User: The target is the core-binding domain of the tyrosine recombinase XerA from Pyrococcus horikoshii: IVNSDILEEFATYLELEGKSKNTIRMYTYYLSKFFEEGYSPTARDALKFLAKLRKSGYSIRSLNLVIQALKSYFKFEG

The starting antibody Fv is: VH: QVQLVQSGAEVKKPGASVKVSCKAFGYTDTPSEIHWVRQAPGQGLEWVGWIGNDPSNTRYAQKFQGRVTMTRDTSISTAYMELSRLRSDDTAVYYCARQEFDEDELPISWGQGTMVTVSS VL: DIQMTQSPSSVSASVGDRVTIACQASQYIYLNLNWYQQRPGKAPQLLIYAAENLESGVPSRFSGSGSGTDFTLTINSLQPEDFATYYCQQAGTSRWTFGGGTKLEIK

Co-folded model of the target and the binder:
């Protein structure tokens, strides 16, 4: 289940950090995908999600984007 | 830049199955999800499901669960949707759409559609 | 699933008019909203992606705006080829959902 309030708060957090519109769109997209696939915001589940994407053929650059999105989210949560 | 070409129109009787193909042409190295969307005559667009770049990853709309199977063969850049136990209300144009995941872009391409008519 | 509410369901307008179409998502999707144009008997054609970006080859009289849950498609100076049905689509999750459509008719 995707928490709409958390995604809005996260997007606001990213705006306050000066992230571009496209960065915020990509971060919120991948966070939504992460939660929709049933992962919890833990380091273990982040690694599972990244491994799944790697197996699916995601480029190194795309994986780095997702890594940054997840790291940013962890920082947002404290 | 990627073109999707779907198989030709099908006419089926109730209770039969249909398998629609969707072949990608052009630069297809980028990982993708293949979505299937249908449109009954005079109606809006209805999402059927998707299959991931890893073919073991599928997700179907609840309405189609148990009747639809999506597969793909990435070696020939082709995806398939099979719908079984057809009913007259399955008459629709079935579209494939390719969602790419290319660094900081999420491009979408659509096939031309495949008319499936179910009549007795 | 994220419900997409599109209004109006139909609009009658003249060449040269300005038309706006609204789309509301039941959940926050930031800018992950697309607009499609569909002419009779044709596949939907992507018009606007990420809420405000025109797809290549789309005339500048089309524009998109909005963020979060409320989005608008605007067509300035309507042309004869613009009489079609328009759909919004949320793509903020892999489970795509579409608005009910807006049929734009010439009067």
């Amino acid at each position: 289940i995707v928490n709409s309030d958390i995604l809005e708060e996260f997007a606001t957090y990213l705006e306050l950090e000066g992230k571009s519109k496209n960065t915020i769109r990509m971060y919120t997209y991948y966070l939504s995908k992460f939660f929709e696939e049933g992962y919890s915001p833990t380091a273990r589940d982040a690694l599972k999600f990244l491994a799944k994407l790697r197996k699916s053929g995601y480029s190194i650059r795309s994986l780095n984007l997702v890594i940054q999105a997840l790291k940013s989210y962890f920082k947002f949560e404290g | 830049q990627v073109q999707l070409v779907q198989s030709g129109a099908e006419v089926k009787k109730p209770g039969a199955s249909v398998k629609v193909s969707c072949k990608a042409f052009g630069y297809t190295d980028t990982p993708s999800e293949i979505h299937w969307v249908r449109q009954a005559p005079g109606q809006g667009l209805e999402w059927v499901g998707w299959i991931g770049n890893d073919p073991s990853n599928t997700r179907y709309a609840q309405k189609f669960q148990g009747r639809v199977t999506m597969t793909r063969d990435t070696s020939i850049s082709t995806a398939y949707m099979e719908l079984s136990r057809l009913r007259s209300d399955d008459t629709a144009v079935y579209y494939c759409a390719r969602q790419e995941f290319d660094e900081d872009e999420l491009p979408i391409s659509w096939g031309q559609g495949t008319m499936v008519t179910v009549s007795s | 699933d994220i419900q997409m509410t599109q209004s109006p369901s139909s609009v009658s307008a003249s060449v040269g008019d300005r038309v706006t179409i609204a789309c509301q998502a039941s959940q926050y999707i930031y800018l992950n909203l697309n607009w499609y144009q569909q002419r009779p008997g044709k596949a939907p054609q992507l018009l606007i992606y990420a809420a405000e970006n025109l797809e290549s080859g789309v005339p500048s009289r089309f524009s998109g705006s909005g963020s979060g849950t409320d989005f608008t498609l605007t067509i300035n100076s309507l042309q004869p080829e613009d009489f079609a049905t328009y759909y919004c689509q949320q793509a903020g999750t892999s489970r795509w959902t579409f608005g009910g459509g807006t049929k734009l008719e010439i009067k």

Where does it sit on the target?

Advisor: VL lies against helices, from target Ser4 to Glu36, while VH reaches Tyr29, Lys33 and the stretch from Ser56 to Ser62, which includes a loop. Numbering is sequential along each chain, not an antibody scheme. Binder residues always carry VH or VL, and unlabelled residues are the target's. All structures and binding effects here come from computation rather than measurement.

User: The first step combines VH E33Y, F101M and E105D with VL G92L. What happens?

Advisor: Initially, VH Glu33 forms a salt bridge with Lys33, and VH Phe101 rests against Tyr29 and Tyr58. VH Glu105 grazes Arg25 and Met26, as VL Gly92 does Tyr29 and Ser32. The predicted effect is positive, and this becomes the current lead. VH Tyr33 hydrogen-bonds to Lys33 and Tyr58, VH Met101 meets Ser56 and Tyr58, and VH Asp105 stays peripheral. VL Leu92 nestles against Leu7, Thr28 and Ser32, plausibly filling space that glycine leaves empty, though no substitution can be credited alone.

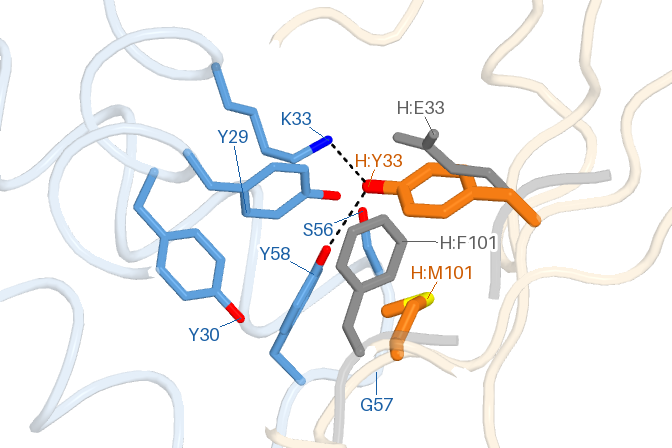
VH F101M and E33Y near target Tyr29, Lys33 and Tyr58, with old side chains gray, new ones orange and target residues blue. Each close-up shows one of several predicted models, with close polar atoms joined by dashes; only those that persist from model to model count as bonds in the text.

User: What about VH D104K with VL Y28A and Y30M?

Advisor: VH Asp104 bonds to Arg25 through its backbone. In CDR-L1, VL Tyr28 covers Leu7, Glu8 and Ala11, and VL Tyr30 covers Ile24 and Arg25. The result is a large predicted loss. VH Lys104 keeps the backbone bond, but VL Ala28 gives up Leu7 and Ala11, and VL Met30 shifts to Leu7, Glu8 and Thr28. Broad aromatic rings probably cover these helical surfaces better.

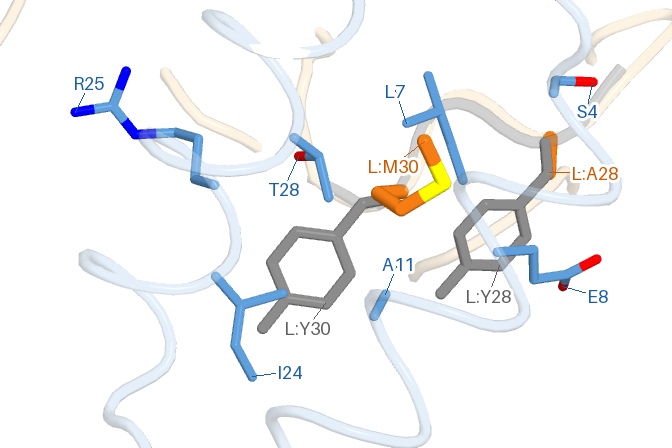
VL Y30M and Y28A with target Leu7, Glu8, Ile24 and Arg25.

User: And VH I108M with VL L92G?

Advisor: VH Ile108 has no lasting target contact, while VL Leu92 touches Leu7, Thr28 and Ser32. The predicted effect is negative. VH Met108 also stays clear, and VL Gly92 retains only a backbone hydrogen bond to Ser32. Losing the leucine's packing is the likelier cause.

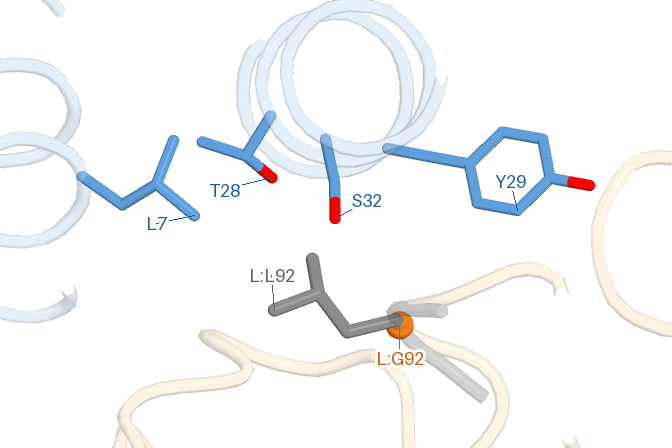
VL L92G beside target Leu7, Thr28 and Ser32.

User: How do VH G52D and N57D fare with VL T93S?

Advisor: VH Gly52 has no stable partner, VH Asn57 skims Lys52 and Ser56, and VL Thr93 skims Ser32 and Glu36. A predicted gain makes this the current lead. VH Asp52 hydrogen-bonds to Ser56, VH Asp57 forms a salt bridge with Lys52, and VL Ser93 hydrogen-bonds to Glu36. Acidic side chains in CDR-H2 plausibly suit the nearby target lysines, although the contributions are not separated.

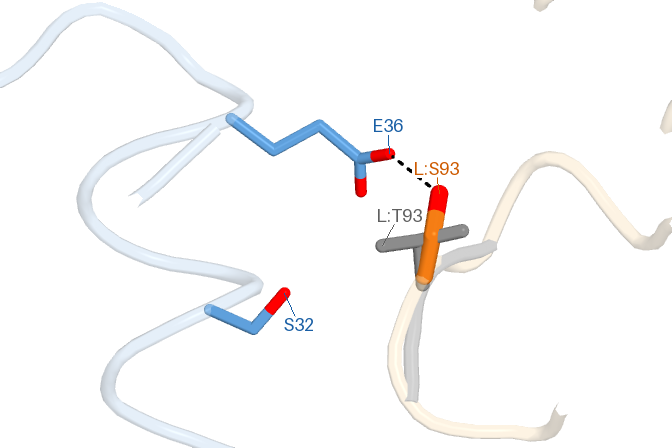
VL T93S beside target Ser32 and Glu36.

User: What follows from VL Y28K and S93H?

Advisor: VL Tyr28 lies over Leu7, Glu8 and Ala11, and VL Ser93 bonds to Glu36. The predicted loss is large. The antibody cannot be placed reliably, so its new contacts are unknown. Losing the ring, the small hydrogen-bonding side chain, or both may be responsible.

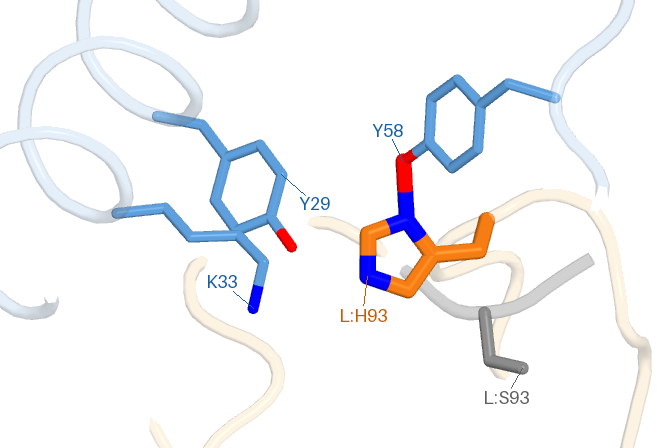
VL S93H with target Tyr29, Lys33 and Tyr58, the earlier binder superimposed on the new pose.

User: Suppose VH Y33E, M101F and D105E accompany VL L31K?

Advisor: VH Tyr33 bonds to Lys33 and Tyr58, VH Met101 contacts Ser56 and Tyr58, and VH Asp105 brushes Arg25. VL Leu31 leans on Lys21 and Arg25. This brings a predicted loss. VH Glu33 regains its salt bridge but lacks the Tyr58 bond, VH Phe101 keeps both partners, and VH Glu105 disengages. VL Lys31 touches only Lys21, where like charges may be unfavorable.

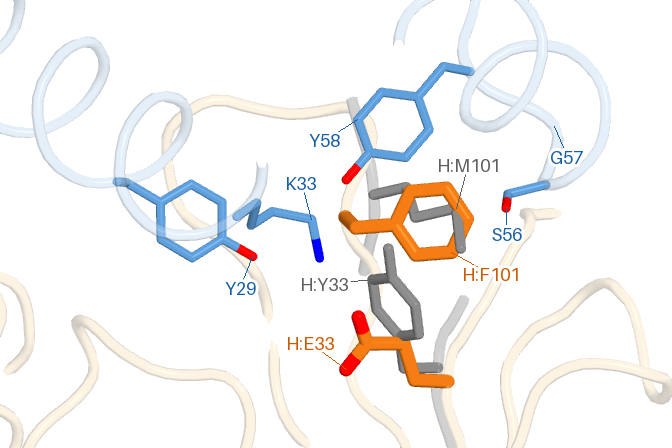
VH M101F and Y33E near target Lys33, Ser56 and Tyr58.

User: What do VH P31G and VL A91I do?

Advisor: VH Pro31 rests on Gly57, and VL Ala91 hardly reaches Tyr29. The predicted effect is neutral, so the current lead stays. VH Gly31 loses its contact and VL Ile91 remains marginal, suggesting that the proline's contact is dispensable.

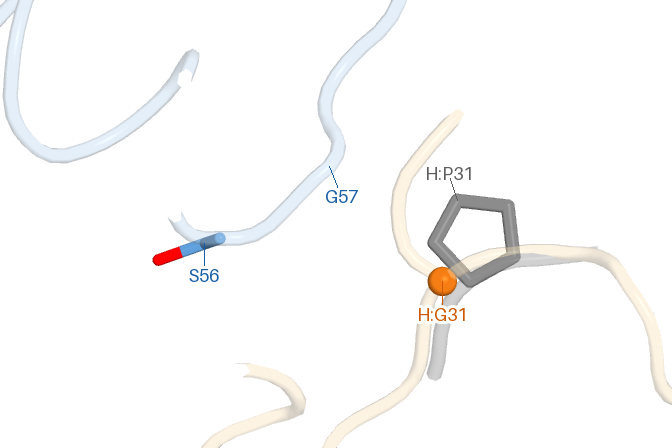
VH P31G beside target Ser56 and Gly57.

User: And VH Y33E and M101F with VL L31S and A91D?

Advisor: VH Tyr33 engages Lys33 and Tyr58, VH Met101 meets Ser56 and Tyr58, VL Leu31 covers Lys21 and Arg25, and VL Ala91 grazes Tyr29. Here the predicted effect is negative. VH Glu33 pairs with Lys33 and VH Phe101 meets Tyr29 and Tyr58, while VL Ser31 and VL Asp91 make only faint contact. Tyrosine's ability to link two target residues may again be missed, but so may the leucine's packing.

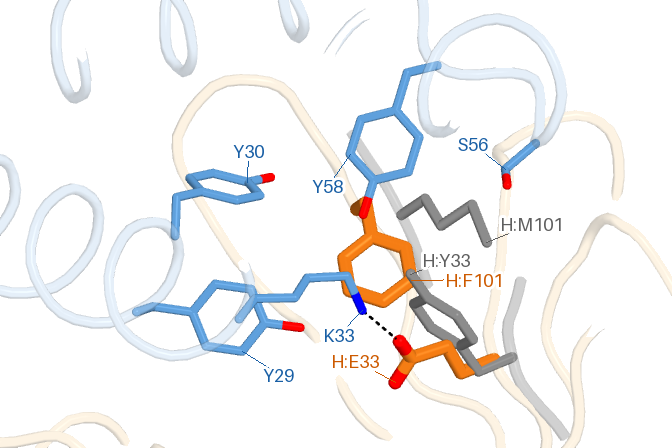
VH M101F and Y33E among target Tyr29, Lys33 and Tyr58.

User: What comes of VH N53Q, M101V and D102T?

Advisor: VH Asn53 bonds to the Ser56 backbone, and VH Met101 touches Ser56 and Tyr58. VH Asp102 lies against Tyr58 and hydrogen-bonds to Ser59 and Ser62. Predicted binding is essentially unchanged, and nothing is kept. VH Gln53 still touches Ser56 and VH Val101 touches Tyr58, but VH Thr102 makes only glancing contacts. The contacts do not explain why the lost bonds cost so little.

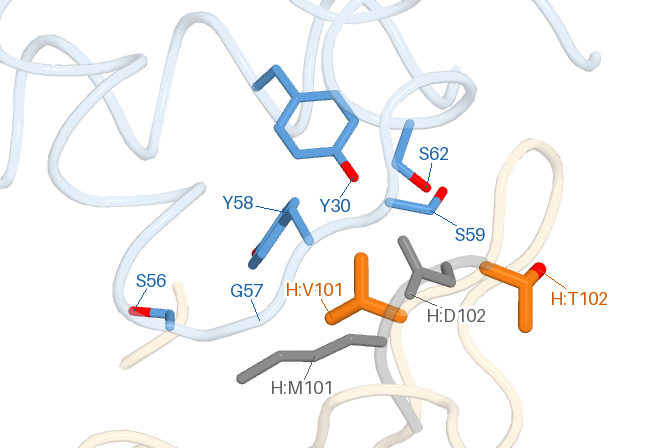
VH D102T and M101V near target Tyr58, Ser59 and Ser62.

User: How about VH Y33E with VL L31K, E55Q and R95P?

Advisor: VH Tyr33 bonds to Lys33 and Tyr58, and VL Leu31 contacts Lys21 and Arg25. VL Glu55 has no regular partner, and VL Arg95 brushes Glu36. The predicted effect is strongly negative, with no dependable placement to interpret. VH Y33E and VL L31K also appear together in an earlier loss, which makes them suspects without isolating either.

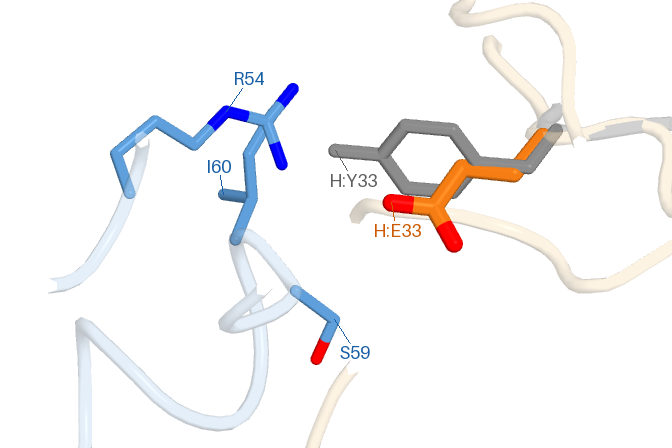
VH Y33E with target Arg54, Ser59 and Ile60, the earlier binder overlaid on the new pose.

User: What happens with VH P31H and VL Y30W?

Advisor: VH Pro31 contacts Gly57, and VL Tyr30 sits against Ile24 and Arg25. A large predicted loss follows, and the modelled arrangement is too uncertain to assign contacts. Both replacements are bulkier, so crowding is one possibility.

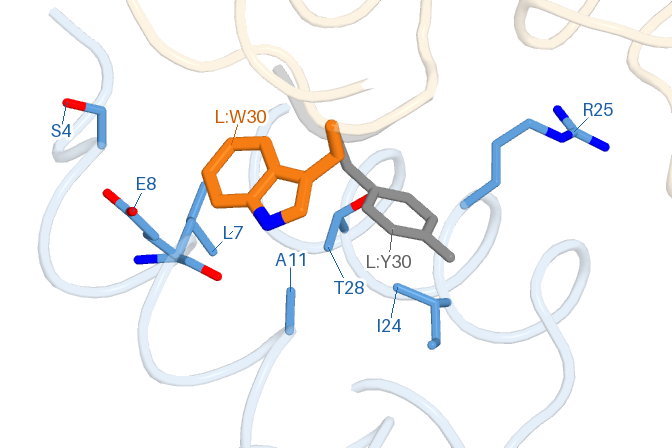
VL Y30W with target Leu7, Ile24, Arg25 and Thr28.

User: And VH P31A and D102T with VL A91I and R95P?

Advisor: VH Pro31 meets Gly57, and VH Asp102 engages Tyr58, Ser59 and Ser62. VL Ala91 and VL Arg95 just reach Tyr29 and Glu36, respectively. The prediction is about level, leaving the current lead in place. VH Ala31 gains a backbone bond to Gly57 and contact with Tyr58, perhaps offsetting the bonds VH Thr102 lacks. VL Ile91 stays marginal, and VL Pro95 is disengaged.

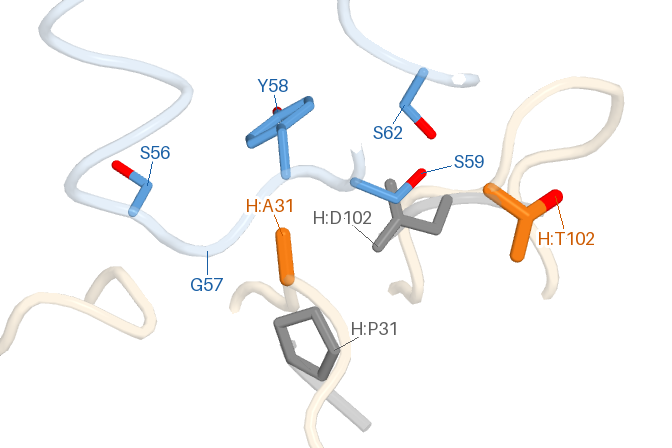
VH D102T and P31A along target Gly57, Tyr58, Ser59 and Ser62.

User: What about a step with VH Y33W, Q99L and D104Y plus VL N32D?

Advisor: VH Tyr33 bonds to Lys33 and Tyr58, VH Gln99 grazes Tyr29, the VH Asp104 backbone bonds to Arg25, and VL Asn32 bonds to Thr28. The outcome is a predicted loss. VH Tyr104 reaches Asn22 and Arg61, VL Asp32 forms a salt bridge with Arg25, and VH Leu99 stays peripheral. VH Trp33 keeps its neighbors without hydrogen-bonding to them. The added contacts apparently fail to repay the lost ones.

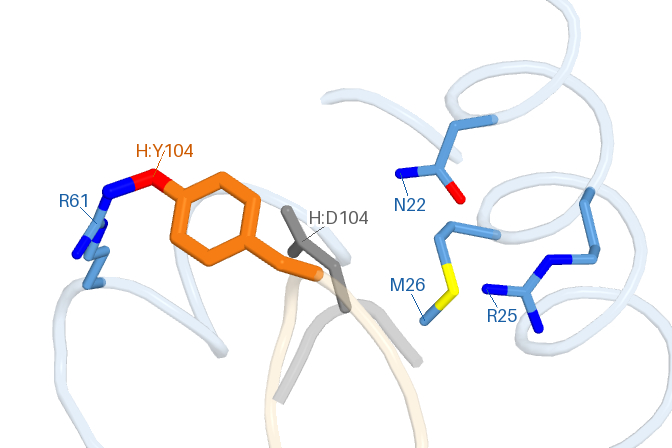
VH D104Y among target Asn22, Arg25, Met26 and Arg61.

User: How do VH P107K and VL A91I fare?

Advisor: VH Pro107 has no persistent contact, and VL Ala91 skims Tyr29. There is a slight predicted gain, and both enter the current lead. Neither new side chain engages more closely, but VH Gln99 now bonds to Tyr29, VH Tyr33 settles against Tyr58, and VH Asp52 against Ser56. The benefit may be indirect, through loop shape.

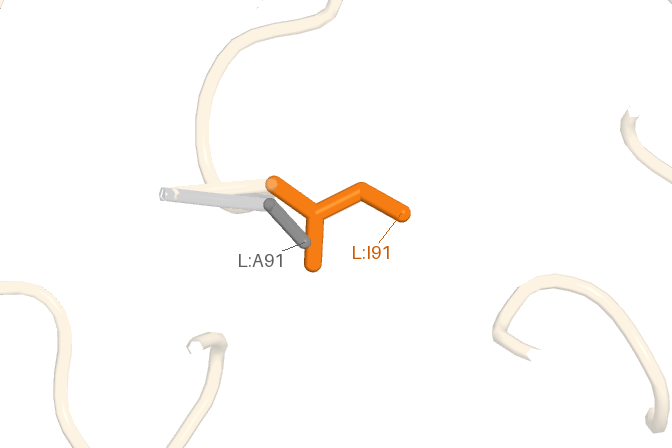
VL A91I, with no target residue near enough to draw.

User: What of VH P31G, D52G, M101P and D102T?

Advisor: VH Pro31 touches Gly57, VH Asp52 bonds to Ser56, VH Met101 contacts Ser56 and Tyr58, and VH Asp102 bonds to Ser59 and Ser62. The predicted effect is neutral, and none carries forward. The glycines make little or no contact, while VH Thr102 meets Ser62. VH Pro101 retains Tyr58 and adds a backbone bond to Tyr30, which may compensate.

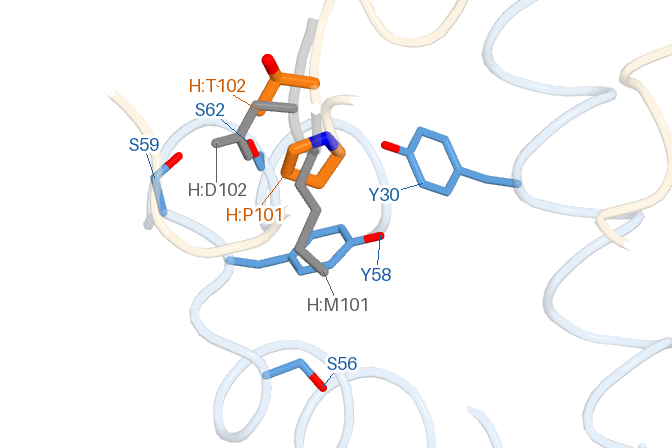
VH D102T and M101P near target Tyr30, Tyr58 and Ser62.

User: And VH D102I with VL L92W?

Advisor: VH Asp102 bonds to Ser59 and Ser62, and VL Leu92 fits against Leu7, Thr28 and Ser32. Together they give a predicted loss. VH Ile102 has only a backbone bond to Tyr30. VL Trp92 adds Val2 and Lys33 as partners, yet VH Tyr33 loses its Lys33 bond and its packing against Tyr58. The large ring may disturb the fit, or isoleucine may suit the polar serines poorly.

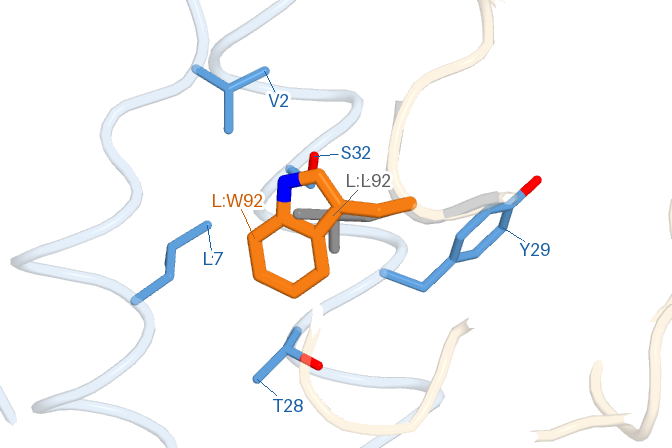
VL L92W among target Val2, Leu7, Thr28 and Ser32.

User: What do VH D52G and M101V do?

Advisor: VH Asp52 bonds to Ser56, and VH Met101 touches Ser56 and Tyr58. Predicted binding holds about steady, and the current lead remains. Both positions release Ser56, while VH Val101 keeps Tyr58, suggesting that these Ser56 contacts are not essential.

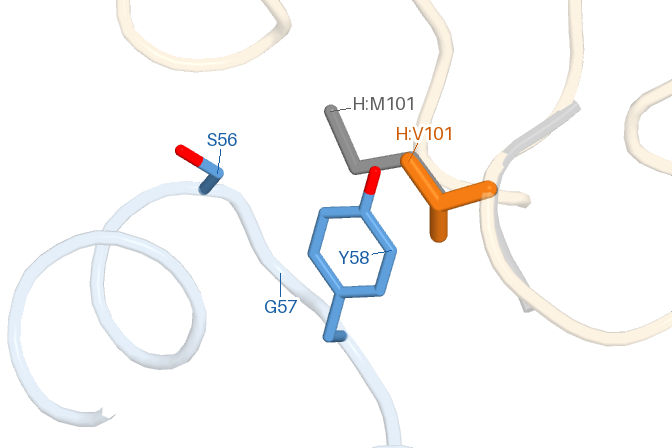
VH M101V beside target Ser56, Gly57 and Tyr58.

User: Which design is best overall?

Advisor: The one carrying VH E33Y, G52D, N57D, F101M, E105D and P107K with VL A91I, G92L and T93S. It shows a large predicted gain over the start and a confidently modelled interface.

Its sequence is: VH: QVQLVQSGAEVKKPGASVKVSCKAFGYTDTPSYIHWVRQAPGQGLEWVGWIDNDPSDTRYAQKFQGRVTMTRDTSISTAYMELSRLRSDDTAVYYCARQEMDEDDLKISWGQGTMVTVSS VL: DIQMTQSPSSVSASVGDRVTIACQASQYIYLNLNWYQQRPGKAPQLLIYAAENLESGVPSRFSGSGSGTDFTLTINSLQPEDFATYYCQQILSSRWTFGGGTKLEIK

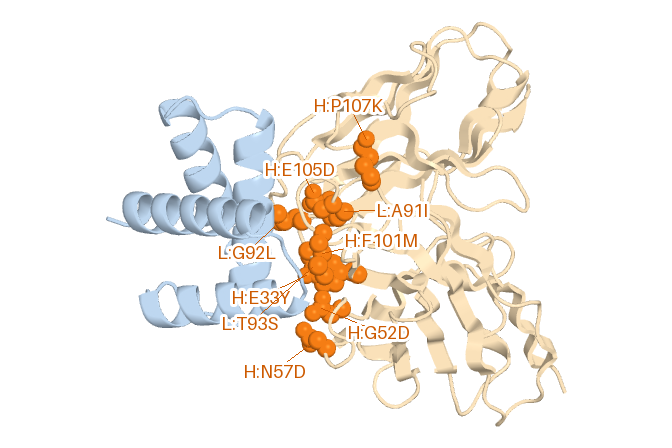
The final complex, with the target pale blue, the binder pale orange and side chains differing from the start as orange spheres.

User: What does this target want from a binder?

Advisor: The predictions favor VL packing along the helices: VL Tyr28 over Leu7 and Ala11, VL Tyr30 over Ile24 and Arg25, VL Leu31 against Lys21, and VL Leu92 among Leu7, Thr28 and Ser32. They also favor VH Tyr33 hydrogen-bonding to Lys33 and Tyr58. Complementary polar groups surround these, including VH Asp57 at Lys52 and VL Ser93 at Glu36.

VH positions 31, 52, 101 and 102 appear more tolerant, accepting several compact replacements. The predictions disfavor combinations that remove or enlarge those VL tyrosines, put lysine or serine at VL 31, glycine or tryptophan at VL 92, or glutamate or tryptophan at VH 33. Because every step combines substitutions, these individual preferences remain inferences.